# Reading an antibody interface on a MoaD/ThiS family protein

## The starting pose

The target is a MoaD/ThiS family protein from an Acidobacteriota bacterium, and the binder is an antibody Fv with a heavy and a light chain. Structures and outcomes alike are computed, not measured: each effect comes from comparing how a structure prediction model rates the interfaces. Residues are numbered sequentially along each chain.

Target: MSVTVRIPAIIRQFTGQESEVRLEGKTVGEVLETFKARFPAAGERFFSERTLRYMNLYLNEEDVRSLANLETPVGDSDVLSIVFAVAGG

Starting design: VH: EVQLVESGGGLVQPGGSLRLSCATSGYTHSVKSIHWMRQAPGKGLEWVAGIWVVYNHISHNQRFMDRFTISVDKSTSTAYMQMNSLRAEDTAVYYCARTDEDDNDPDRDYLDVWGQGTLVTVSS VL: DIQMTQSPSSLSASVGDRVTITCRASQDIVEFLNWYQQKPGKAPKLLIYYSDFLESGVPSRFSGSGSGTDYTLTISSLQPEDFATYYCQQTVSSESTFGQGTKVEIK

Structure prediction before any mutation:
């Protein structure tokens, strides 16, 4: 499975200025691991264990915390959005 | 150029209510996130509440204990803050602010566009 | 609730001086820290976001740094228009908080 990942503007300097990328994975967690492998500088700054919990993740328009968190399944037509400024958790 | 204009401030007695509005000009109808701050005379900034419109997510400063409720009318790109059971300590300039919408990016969490503020005075 | 403590509360400086303002959080805020400038009678203006990113249109004499609990705003060569009050803001938690402010006055 691959999914469209929307990249926040603040992270784009580490992903070649792309606002969206297609990444492979069966779950949100797998997609994030693919992201970190592809963009290691972004992974270190924004997606370590210390930082990831403060990024909010939306599958389409639904907070993954109301789904199965990192175990949430993803499909080819889904959009995973990485969002700041929404309540942390 | 995006501009925010607050309105609805004024003089009100303790226990009264006011409804503040935050209108956007020079912008599309969609609102991504909007936040309310306040600043008492001679004091610092205090965050009051925020709404992330796309995700219908609301965060409140617990200090206000549901006396203040924020909402947004997506069709007019106008945000509101209903303030009930007002007290003298609520006297302040109230600002709305949001992220600049140039790239239409819902992930920004910093406040780069601010309104001019509206004064609320709670006094007998 | 995350407390943000700015130092100093006020300072006096001359045009051309290098000015440093610090902001300390009561816990790790993971670089989710913004800096604002406010002049009397005006709304705050964003200077720096996510610890060290310069907002568009802000002069390059402003810079931010820091990580964890300790953050710094630097003005490399103070200009007449920089006399203002500066605030830091954390956005890591569900309840954002501001520092108490640092007033920069003409010497």
């Amino acid at each position: 499975m691959s999914v469209t990942v929307r990249i926040p503007a603040i992270i784009r300097q580490f992903t070649g200025q792309e606002s969206e990328v297609r990444l492979e994975g069966k779950t949100v967690g797998e997609v994030l691991e693919t992201f970190k492998a592809r963009f290691p500088a972004a992974g270190e700054r924004f997606f370590s264990e210390r930082t990831l919990r403060y990024m909010n993740l939306y599958l389409n328009e639904e907070d993954v915390r109301s789904l199965a968190n990192l175990e949430t399944p993803v499909g080819d037509s889904d959009v995973l959005s990485i969002v700041f400024a929404v309540a942390g958790g | 150029e995006v501009q925010l204009v607050e309105s609805g401030g004024g003089l009100v007695q303790p226990g009264g209510s006011l409804r503040l509005s935050c209108a956007t000009s020079g912008y599309t109808h969609s609102v991504k996130s909007i936040h309310w701050m306040r600043q008492a005379p001679g004091k610092g900034l205090e965050w009051v509440a925020g709404i992330w419109v796309v995700y219908n997510h609301i965060s409140h400063n617990q200090r206000f204990m549901d006396r203040f409720t924020i909402s947004v009318d997506k069709s007019t790109s106008t945000a509101y803050m209903q303030m009930n059971s007002l007290r003298a300590e609520d006297t302040a300039v109230y600002y709305c602010a949001r992220t600049d919408e140039d790239d239409n990016d819902p992930d920004r969490d910093y406040l780069d566009v601010w309104g001019q503020g509206t004064l609320v005075t709670v006094s007998s | 609730d995350i407390q943000m403590t700015q130092s100093p509360s006020s300072l006096s400086a001359s045009v051309g001086d290098r000015v440093t303002i610090t902001c300390r959080a009561s816990q790790d805020i993971v670089e989710f820290l913004n800096w604002y400038q406010q002049k009397p009678g005006k709304a705050p203006k964003l200077l720096i976001y996510y610890s060290d990113f310069l907002e568009s249109g802000v002069p390059s004499r402003f810079s931010g740094s820091g990580s964890g609990t300790d953050y710094t705003l630097t003005i490399s060569s103070l200009q007449p228009e920089d006399f203002a009050t500066y605030y830091c803001q954390q956005t890591v938690s569900s309840e954002s908080t501001f520092g108490q402010g640092t007033k920069v006055e003409i010497k």

How does this design sit? The heavy chain lies along the target's Val83 to Val86 strand end. Heavy Trp52 rests on Val86, Tyr55 on Tyr58 and Val83, and Asp103 and Asp105 form salt bridges with target Arg12. The light chain covers the helices: Asp28 and Glu31 pair with target Arg50, Asp52 pairs with Arg45, and Val30 and Phe32 lie against Tyr54. Each trial edits the best design so far, called the reference.

## Light CDR-L1 beside Tyr54 and Phe84

Trial 1. What does light F32M do, when Phe32 touches target Tyr54 and Phe84?

Result: predicted binding is essentially unchanged, and the reference stays. Met32 keeps both contacts and adds Ala85, while heavy Asp109 loses Ala85. Probably one large nonpolar side chain stands in for another.

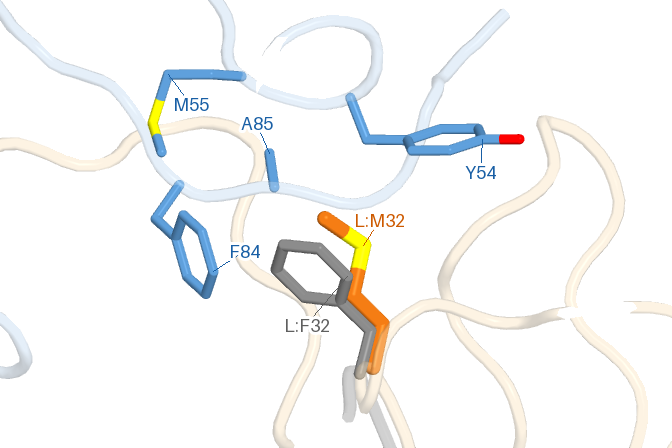
Light F32M near target Tyr54, Met55, Phe84 and Ala85, with the old side chain gray, the new one orange and target residues blue. Each close-up shows one of several predicted models, with close polar atoms joined by dashes; the text counts only contacts that most of the models share.

Trial 2. What if light E31D and F32I come together? Glu31 pairs with target Arg50; Phe32 touches Tyr54 and Phe84.

Result: predicted affinity is about the same, so the reference stays. Asp31 now pairs with Arg45, and Ile32 touches only Ala85. The retained negative charge may help explain the small effect.

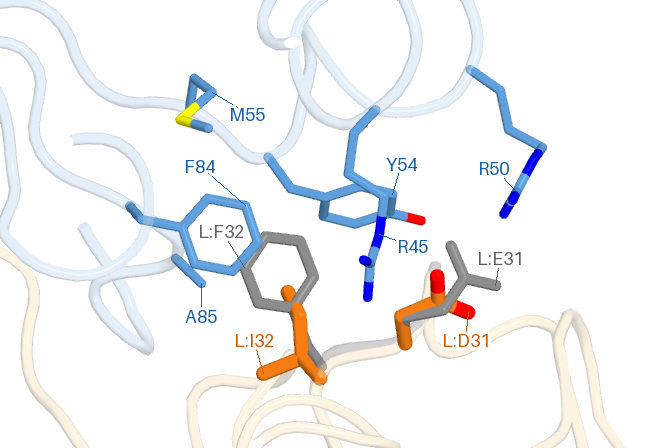
Light E31D and F32I near target Arg45, Arg50, Tyr54, Met55, Phe84 and Ala85.

## Heavy CDR-H2 and CDR-H3, with light Val30

Trial 3. Can the interface take heavy Y55V, H57W and D107I with light V30N? Tyr55 touches target Tyr58 and Val83, His57 grazes Tyr58 and Ala87, Asp107 touches Val83, and light Val30 lies on Arg50, Thr51 and Tyr54.

Result: predicted binding is weaker, and the reference stays. The new pose is too uncertain to read contacts from, so the edits can't be told apart. Polar Asn30 may suit Tyr54 less well than valine.

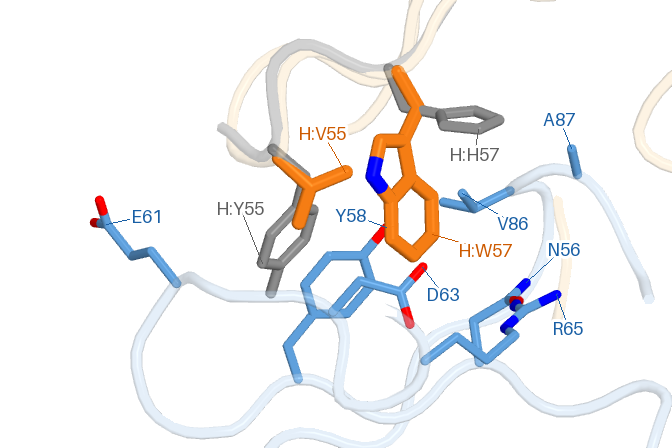
Heavy Y55V and H57W, laid onto the earlier pose, near target Asn56, Tyr58, Glu61, Asp63, Arg65, Val86 and Ala87.

Trial 4. What follows from heavy D103G, D105L and P106S with light V30I? Asp103 and Asp105 both pair with target Arg12, and Asp105 also bonds to the backbone of Ala9. Pro106 has no steady contact; light Val30 sits as before.

Result: there is no clear change in predicted affinity, and the reference stays. The pose shifts. Leu105 moves to target Arg6, Gly103 and Ser106 make only light contacts, and Ile30 keeps all of valine's. The contacts don't explain why losing two salt bridges costs so little.

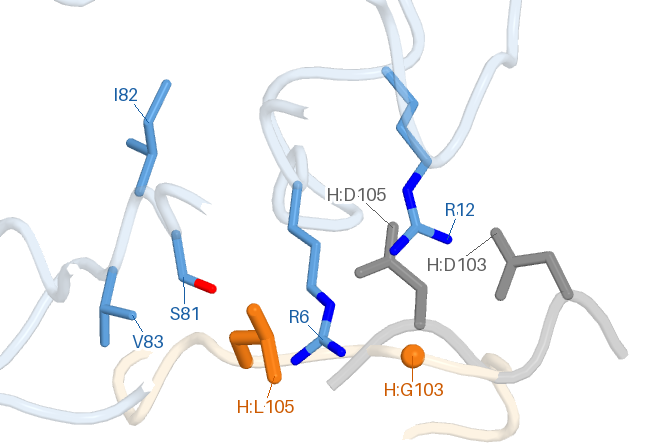
Heavy D103G and D105L, with the old binder laid onto the new pose, near target Arg6, Arg12, Ser81, Ile82 and Val83.

## Heavy CDR-H3 along the strand end

Trial 5. What do heavy P106N and D109G do together? Pro106 has no steady target contact, and Asp109 rests on target Ala85.

Result: predicted binding is much stronger, and both edits are carried forward. Gly109 gains a backbone-to-backbone hydrogen bond with target Phe84, while Asn106 only grazes the strand. Heavy His35 and light Thr91 now reach Val86. Removing a charge from a nonpolar patch may help, but the two edits' shares are unresolved.

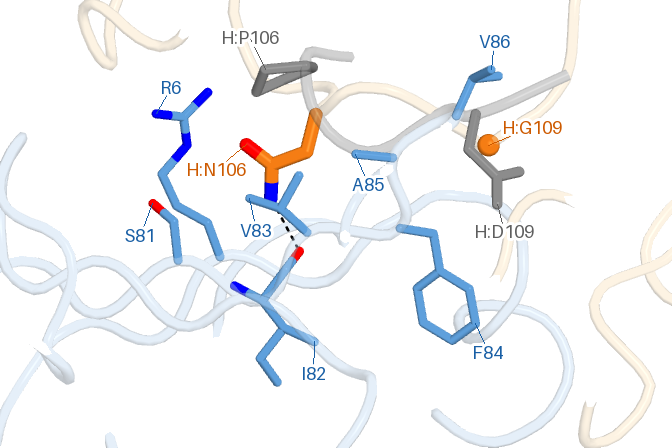
Heavy P106N and D109G near target Arg6, Ser81, Ile82, Val83, Phe84, Ala85 and Val86.

Trial 6. What of heavy R108Y and D112N with light Y49L and D52L? Arg108 touches target Ala9, Asp112 touches nothing steadily, light Tyr49 rests on Ile10, and light Asp52 pairs with Arg45.

Result: predicted affinity is higher, and all four edits join the reference. Tyr108 lies on target Val83, with backbone bonds to Phe84 and Val86. Leu52 only grazes Arg45; Leu49 and Asn112 have no steady contact. Aromatic tyrosine plausibly suits Val83 better than a charged side chain, though no edit is isolated.

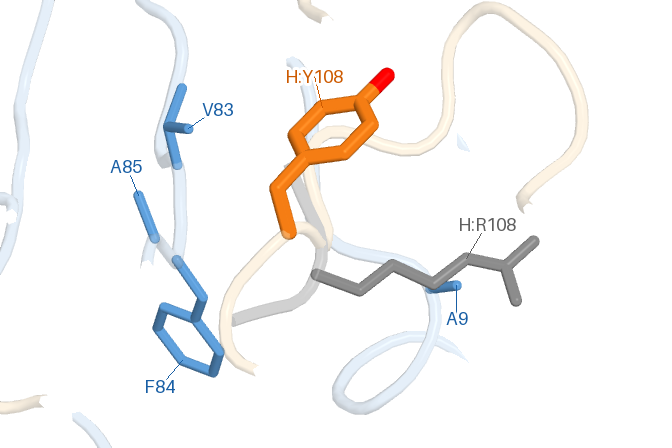
Heavy R108Y near target Ala9, Val83, Phe84 and Ala85.

## Where both chains meet Val86 and the helices

Trial 7. What does heavy H35Y change, when His35 rests on target Val86?

Result: predicted binding is weaker, and the reference stays. Tyr35 has no steady contact, and nearby heavy Trp47, Trp52 and Ser59 lose theirs with Ala87 or Gly88. The larger side chain may disturb this close-fitting area.

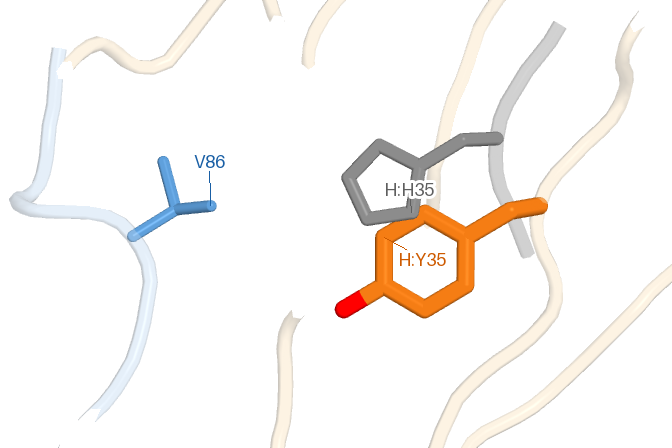
Heavy H35Y near target Val86.

Trial 8. How does the design respond to heavy V54K, Y108I and L111K with light T91M? Val54 grazes target Glu61, Tyr108 holds Val83 and the strand backbone, and Leu111 and light Thr91 both rest on Val86.

Result: predicted affinity is much lower, and the reference stays. No contacts can be read with confidence. Charged Lys111 is a likely poor match for nonpolar Val86, but the four edits can't be separated.

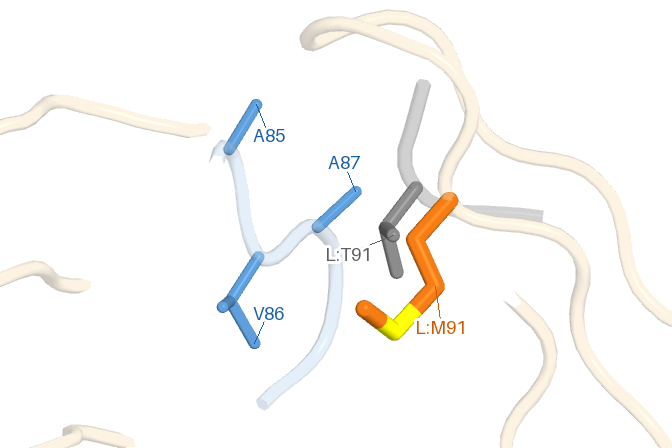
Light T91M near target Ala85, Val86 and Ala87.

Trial 9. What if heavy W52Y, Y55L and D107F meet light S96V? Trp52 touches target Asn56, Tyr58, Ala85 and Gly88; Tyr55 touches Tyr58 and Glu61; Asp107 bonds to the backbone of Ile10; light Ser96 grazes Val86 and Ala87.

Result: predicted binding is far weaker, and the reference stays. The pose shifts. Tyr52 keeps only Val86, Leu55 makes light contacts, Phe107 touches Ile10 and Phe84, and Val96 has none. Phenylalanine can't replace aspartate's side-chain hydrogen bond, which may be part of the cost.

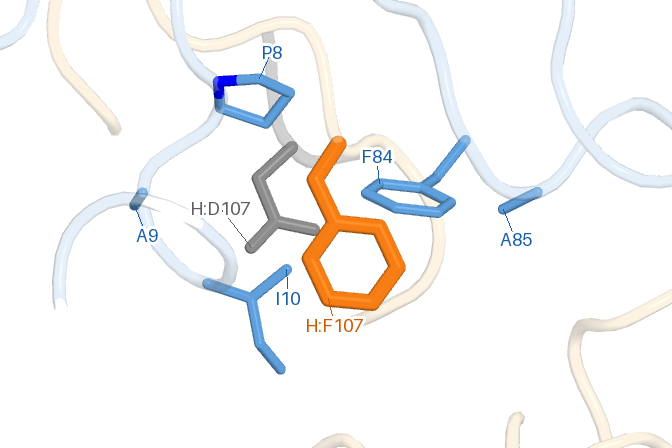
Heavy D107F near target Pro8, Ala9, Ile10, Phe84 and Ala85.

Trial 10. And heavy H57F and G109F with light Q27K and E31W? His57 grazes target Ala87 and Gly88, Gly109 bonds through its backbone to Phe84, light Gln27 grazes Tyr54, and light Glu31 pairs with Arg50.

Result: predicted affinity drops sharply, and the reference stays. The modelled pose is too unsure to give contacts. Tryptophan can't form glutamate's salt bridge, one possible cost among several.

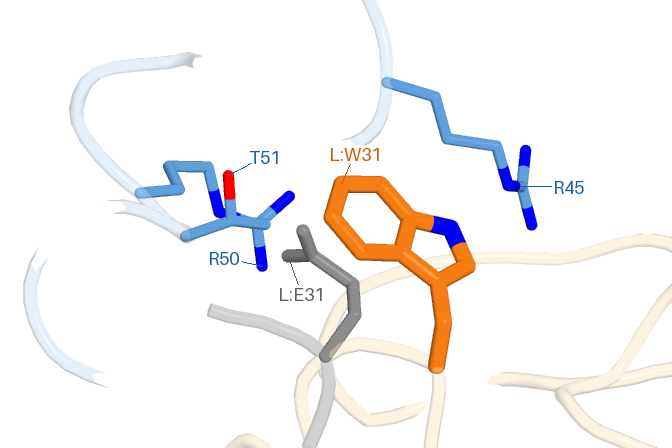
Light E31W near target Arg45, Arg50 and Thr51.

Trial 11. What do heavy D105E, D107N and Y108K do alongside light L52F? Asp105 rests on target Ala9, Asp107 bonds to the backbone of Ile10, Tyr108 holds Val83 and the strand backbone, and light Leu52 grazes Arg45.

Result: predicted binding is much weaker, and the reference stays. Glu105 gains a salt bridge with Arg12, and Phe52 touches Gln13, Phe14 and Arg45. But the pose shifts, Asn107 and Lys108 keep only light contacts, and heavy His35 and Trp47 let go. Lysine is probably a poor substitute for tyrosine against Val83.

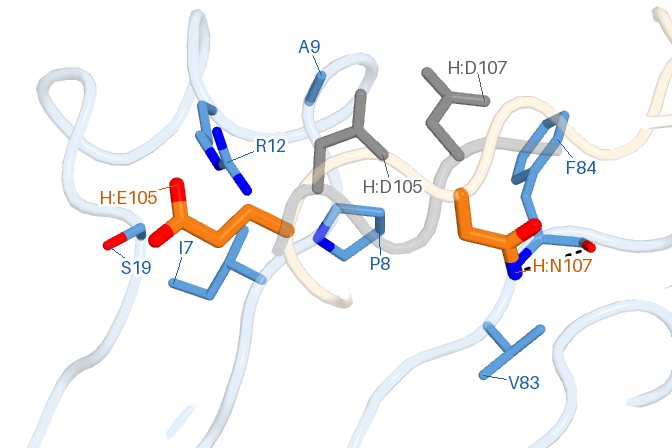
Heavy D105E and D107N near target Ile7, Pro8, Ala9, Arg12, Ser19, Val83 and Phe84.

Trial 12. What if heavy H35Y returns with light F53L? His35 rests on target Val86, and light Phe53 on Ile10.

Result: predicted affinity hardly moves, and the reference stays. Tyr35 again loses Val86, while Leu53 keeps Ile10, as another nonpolar side chain might. Heavy Asp105 gains a salt bridge with Arg6 but sits near Glu61, a like charge. Why the pair fares better than H35Y alone is not clear from the contacts.

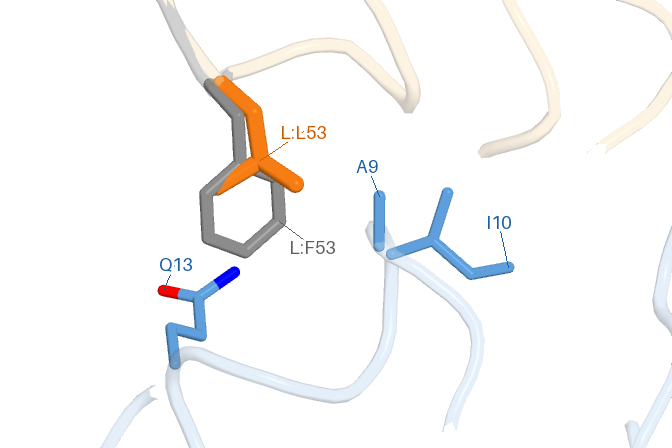
Light F53L, with the old binder laid onto the new pose, near target Ala9, Ile10 and Gln13.

## Heavy CDR-H2 and light CDR-L3 near Gly88

Trial 13. What does heavy W52L do, when Trp52 spans target Asn56, Tyr58, Ala85 and Gly88?

Result: predicted binding is stronger, and the edit is carried forward. Leu52 touches only Ala85, yet light Ser93 gains a backbone bond with Gly88 and light Ser96 reaches Val86. A smaller nonpolar side chain may let the light chain settle closer.

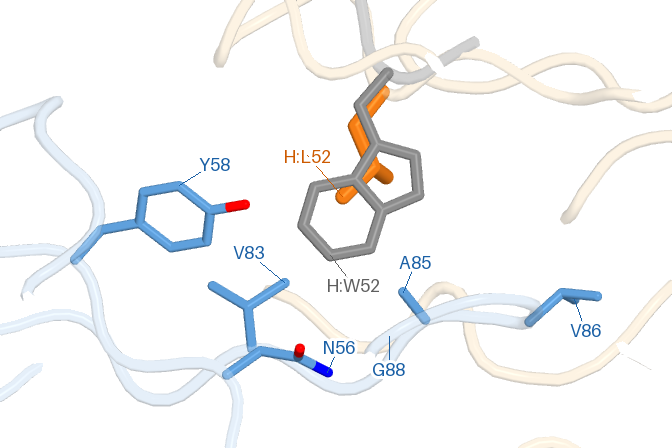
Heavy W52L near target Asn56, Tyr58, Val83, Ala85, Val86 and Gly88.

Trial 14. Does light S93T matter, when Ser93 bonds to target Gly88 through its backbone?

Result: predicted affinity is practically level, and the reference stays. Thr93 keeps the same bond, which makes sense because it doesn't depend on the side chain.

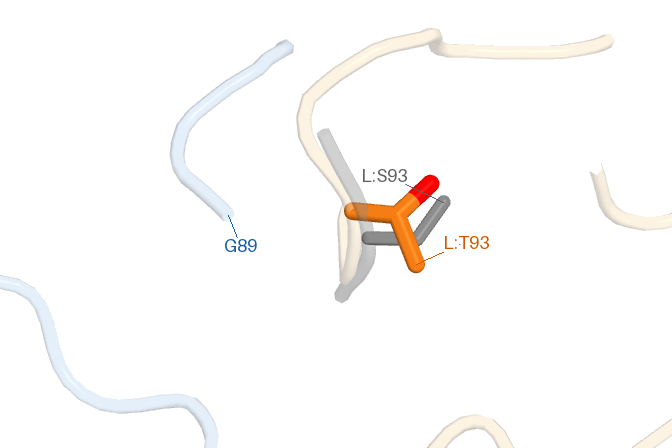
Light S93T near target Gly89.

## Heavy CDR-H3 and its neighbors

Trial 15. What does heavy G109T do to the backbone bond between Gly109 and target Phe84?

Result: predicted binding is far weaker, and the reference stays. Thr109 touches Phe84 and Ala85, but the backbone bond is gone, as are heavy Asp105's with Arg12 and light Ser96's contact with Val86. The added bulk probably crowds the strand.

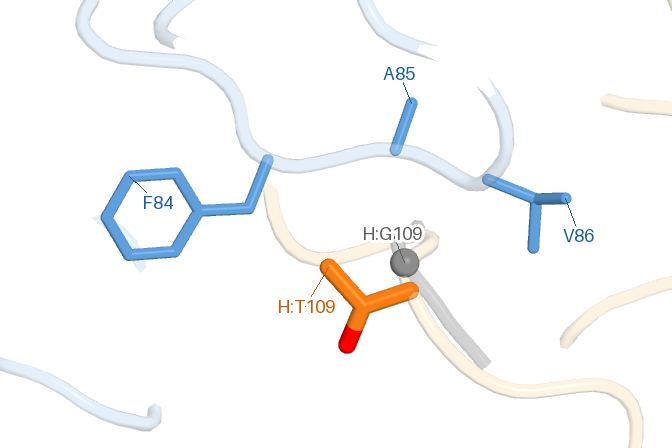
Heavy G109T near target Phe84, Ala85 and Val86.

Trial 16. How do heavy Y55V and light S94H fare together? Tyr55 touches target Tyr58, Glu61 and Val83; light Ser94 grazes Ala87, Gly88 and Gly89.

Result: predicted affinity is much lower, and the reference stays. Val55 keeps only Tyr58, and His94 still makes light contacts. Heavy Asp105 loses its backbone bonds to Ala9 and Arg12, despite new contacts from Asp102 and Asn104. Valine's smaller reach may matter, but histidine's share is unknown.

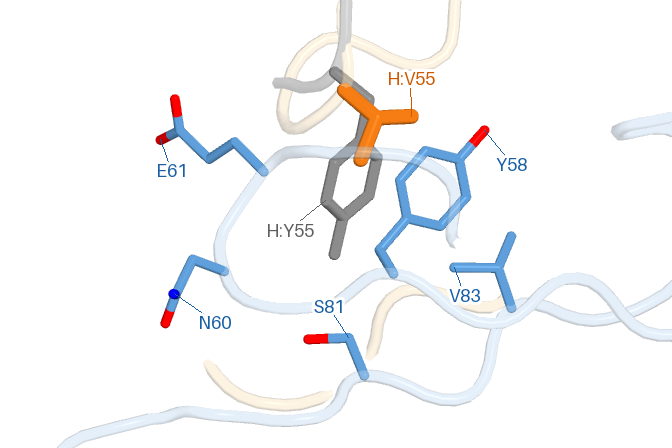
Heavy Y55V near target Tyr58, Asn60, Glu61, Ser81 and Val83.

Trial 17. Can heavy L111F work where Leu111 rests on target Val86?

Result: predicted binding is far weaker, and the reference stays. Phe111 has no steady contact, and heavy Asp105 loses Ala9 and Arg12. A new salt bridge from Asp102 to Arg12 doesn't make up for it. The larger ring may not fit.

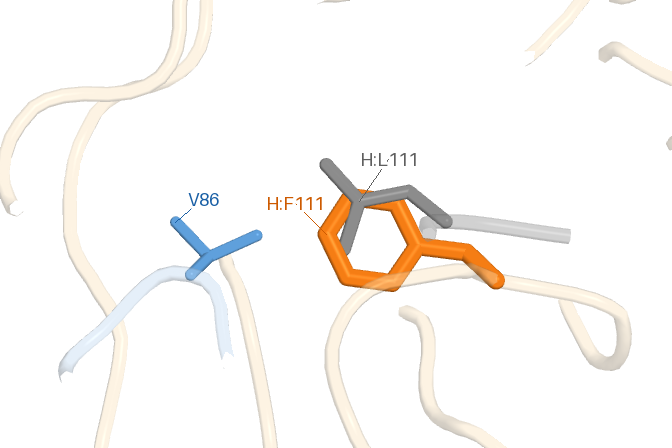
Heavy L111F near target Val86.

Trial 18. What if heavy N106V joins L111F? Asn106 touches target Pro8 and Val83 and bonds through its backbone to Phe84; Leu111 rests on Val86.

Result: predicted affinity is again much lower, and the reference stays. Val106 keeps only Val83, Phe111 finds nothing steady, and the pose shifts. Since L111F alone is already costly, N106V's part can't be judged.

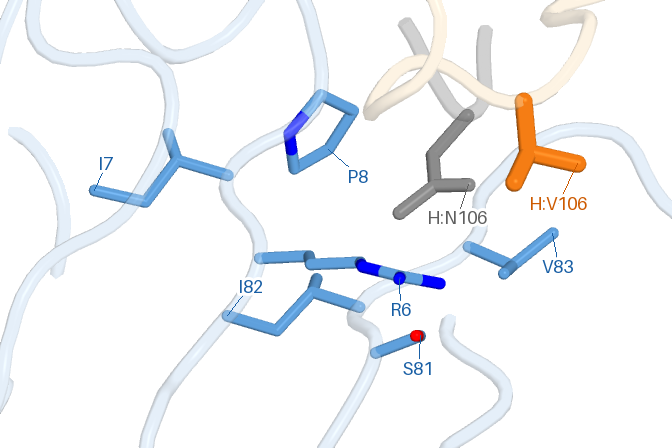
Heavy N106V near target Arg6, Ile7, Pro8, Ser81, Ile82 and Val83.

## The best design

The overall best is the reference set in Trial 13. It carries heavy W52L, P106N, R108Y, D109G and D112N, with light Y49L and D52L. Its predicted binding is far stronger than the start's, and its modelled interface is held with moderate confidence.

Final design: VH: EVQLVESGGGLVQPGGSLRLSCATSGYTHSVKSIHWMRQAPGKGLEWVAGILVVYNHISHNQRFMDRFTISVDKSTSTAYMQMNSLRAEDTAVYYCARTDEDDNDNDYGYLNVWGQGTLVTVSS VL: DIQMTQSPSSLSASVGDRVTITCRASQDIVEFLNWYQQKPGKAPKLLILYSLFLESGVPSRFSGSGSGTDYTLTISSLQPEDFATYYCQQTVSSESTFGQGTKVEIK

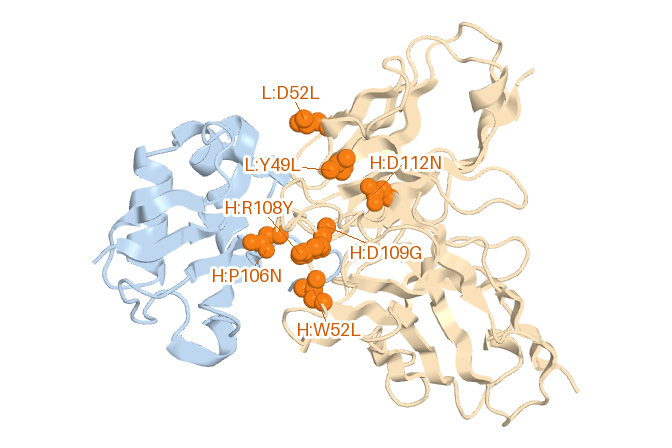
The whole final complex, target pale blue and binder pale orange, with side chains that differ from the start as orange spheres.

## What this target wants from a binder

The predictions favor a heavy CDR-H3 that runs along target Val83 to Val86 and bonds to its backbone. Position 109 favors glycine: threonine alone is costly, and phenylalanine fails in company. Position 111 favors leucine, since phenylalanine alone is costly and lysine appears only in a failed group. Tyr108 and Asp107 also look worth keeping, though their replacements were never tested alone.

In CDR-H2, a compact leucine at 52 is favored over tryptophan. Tyr55 seems useful against Tyr58 and Val83, as every group replacing it does worse. His35 is better left alone, although its cost fades beside light F53L.

The light chain wants nonpolar side chains against Tyr54 and Ile10, and acids facing Arg50 and Arg45. Position 32 tolerates methionine, and position 93 tolerates threonine. Not every salt bridge is essential: light Asp52 gives way to leucine within a group that improves the prediction.

What to avoid, then, is bulk at heavy 109 and 111, and probably lysine facing the nonpolar strand end.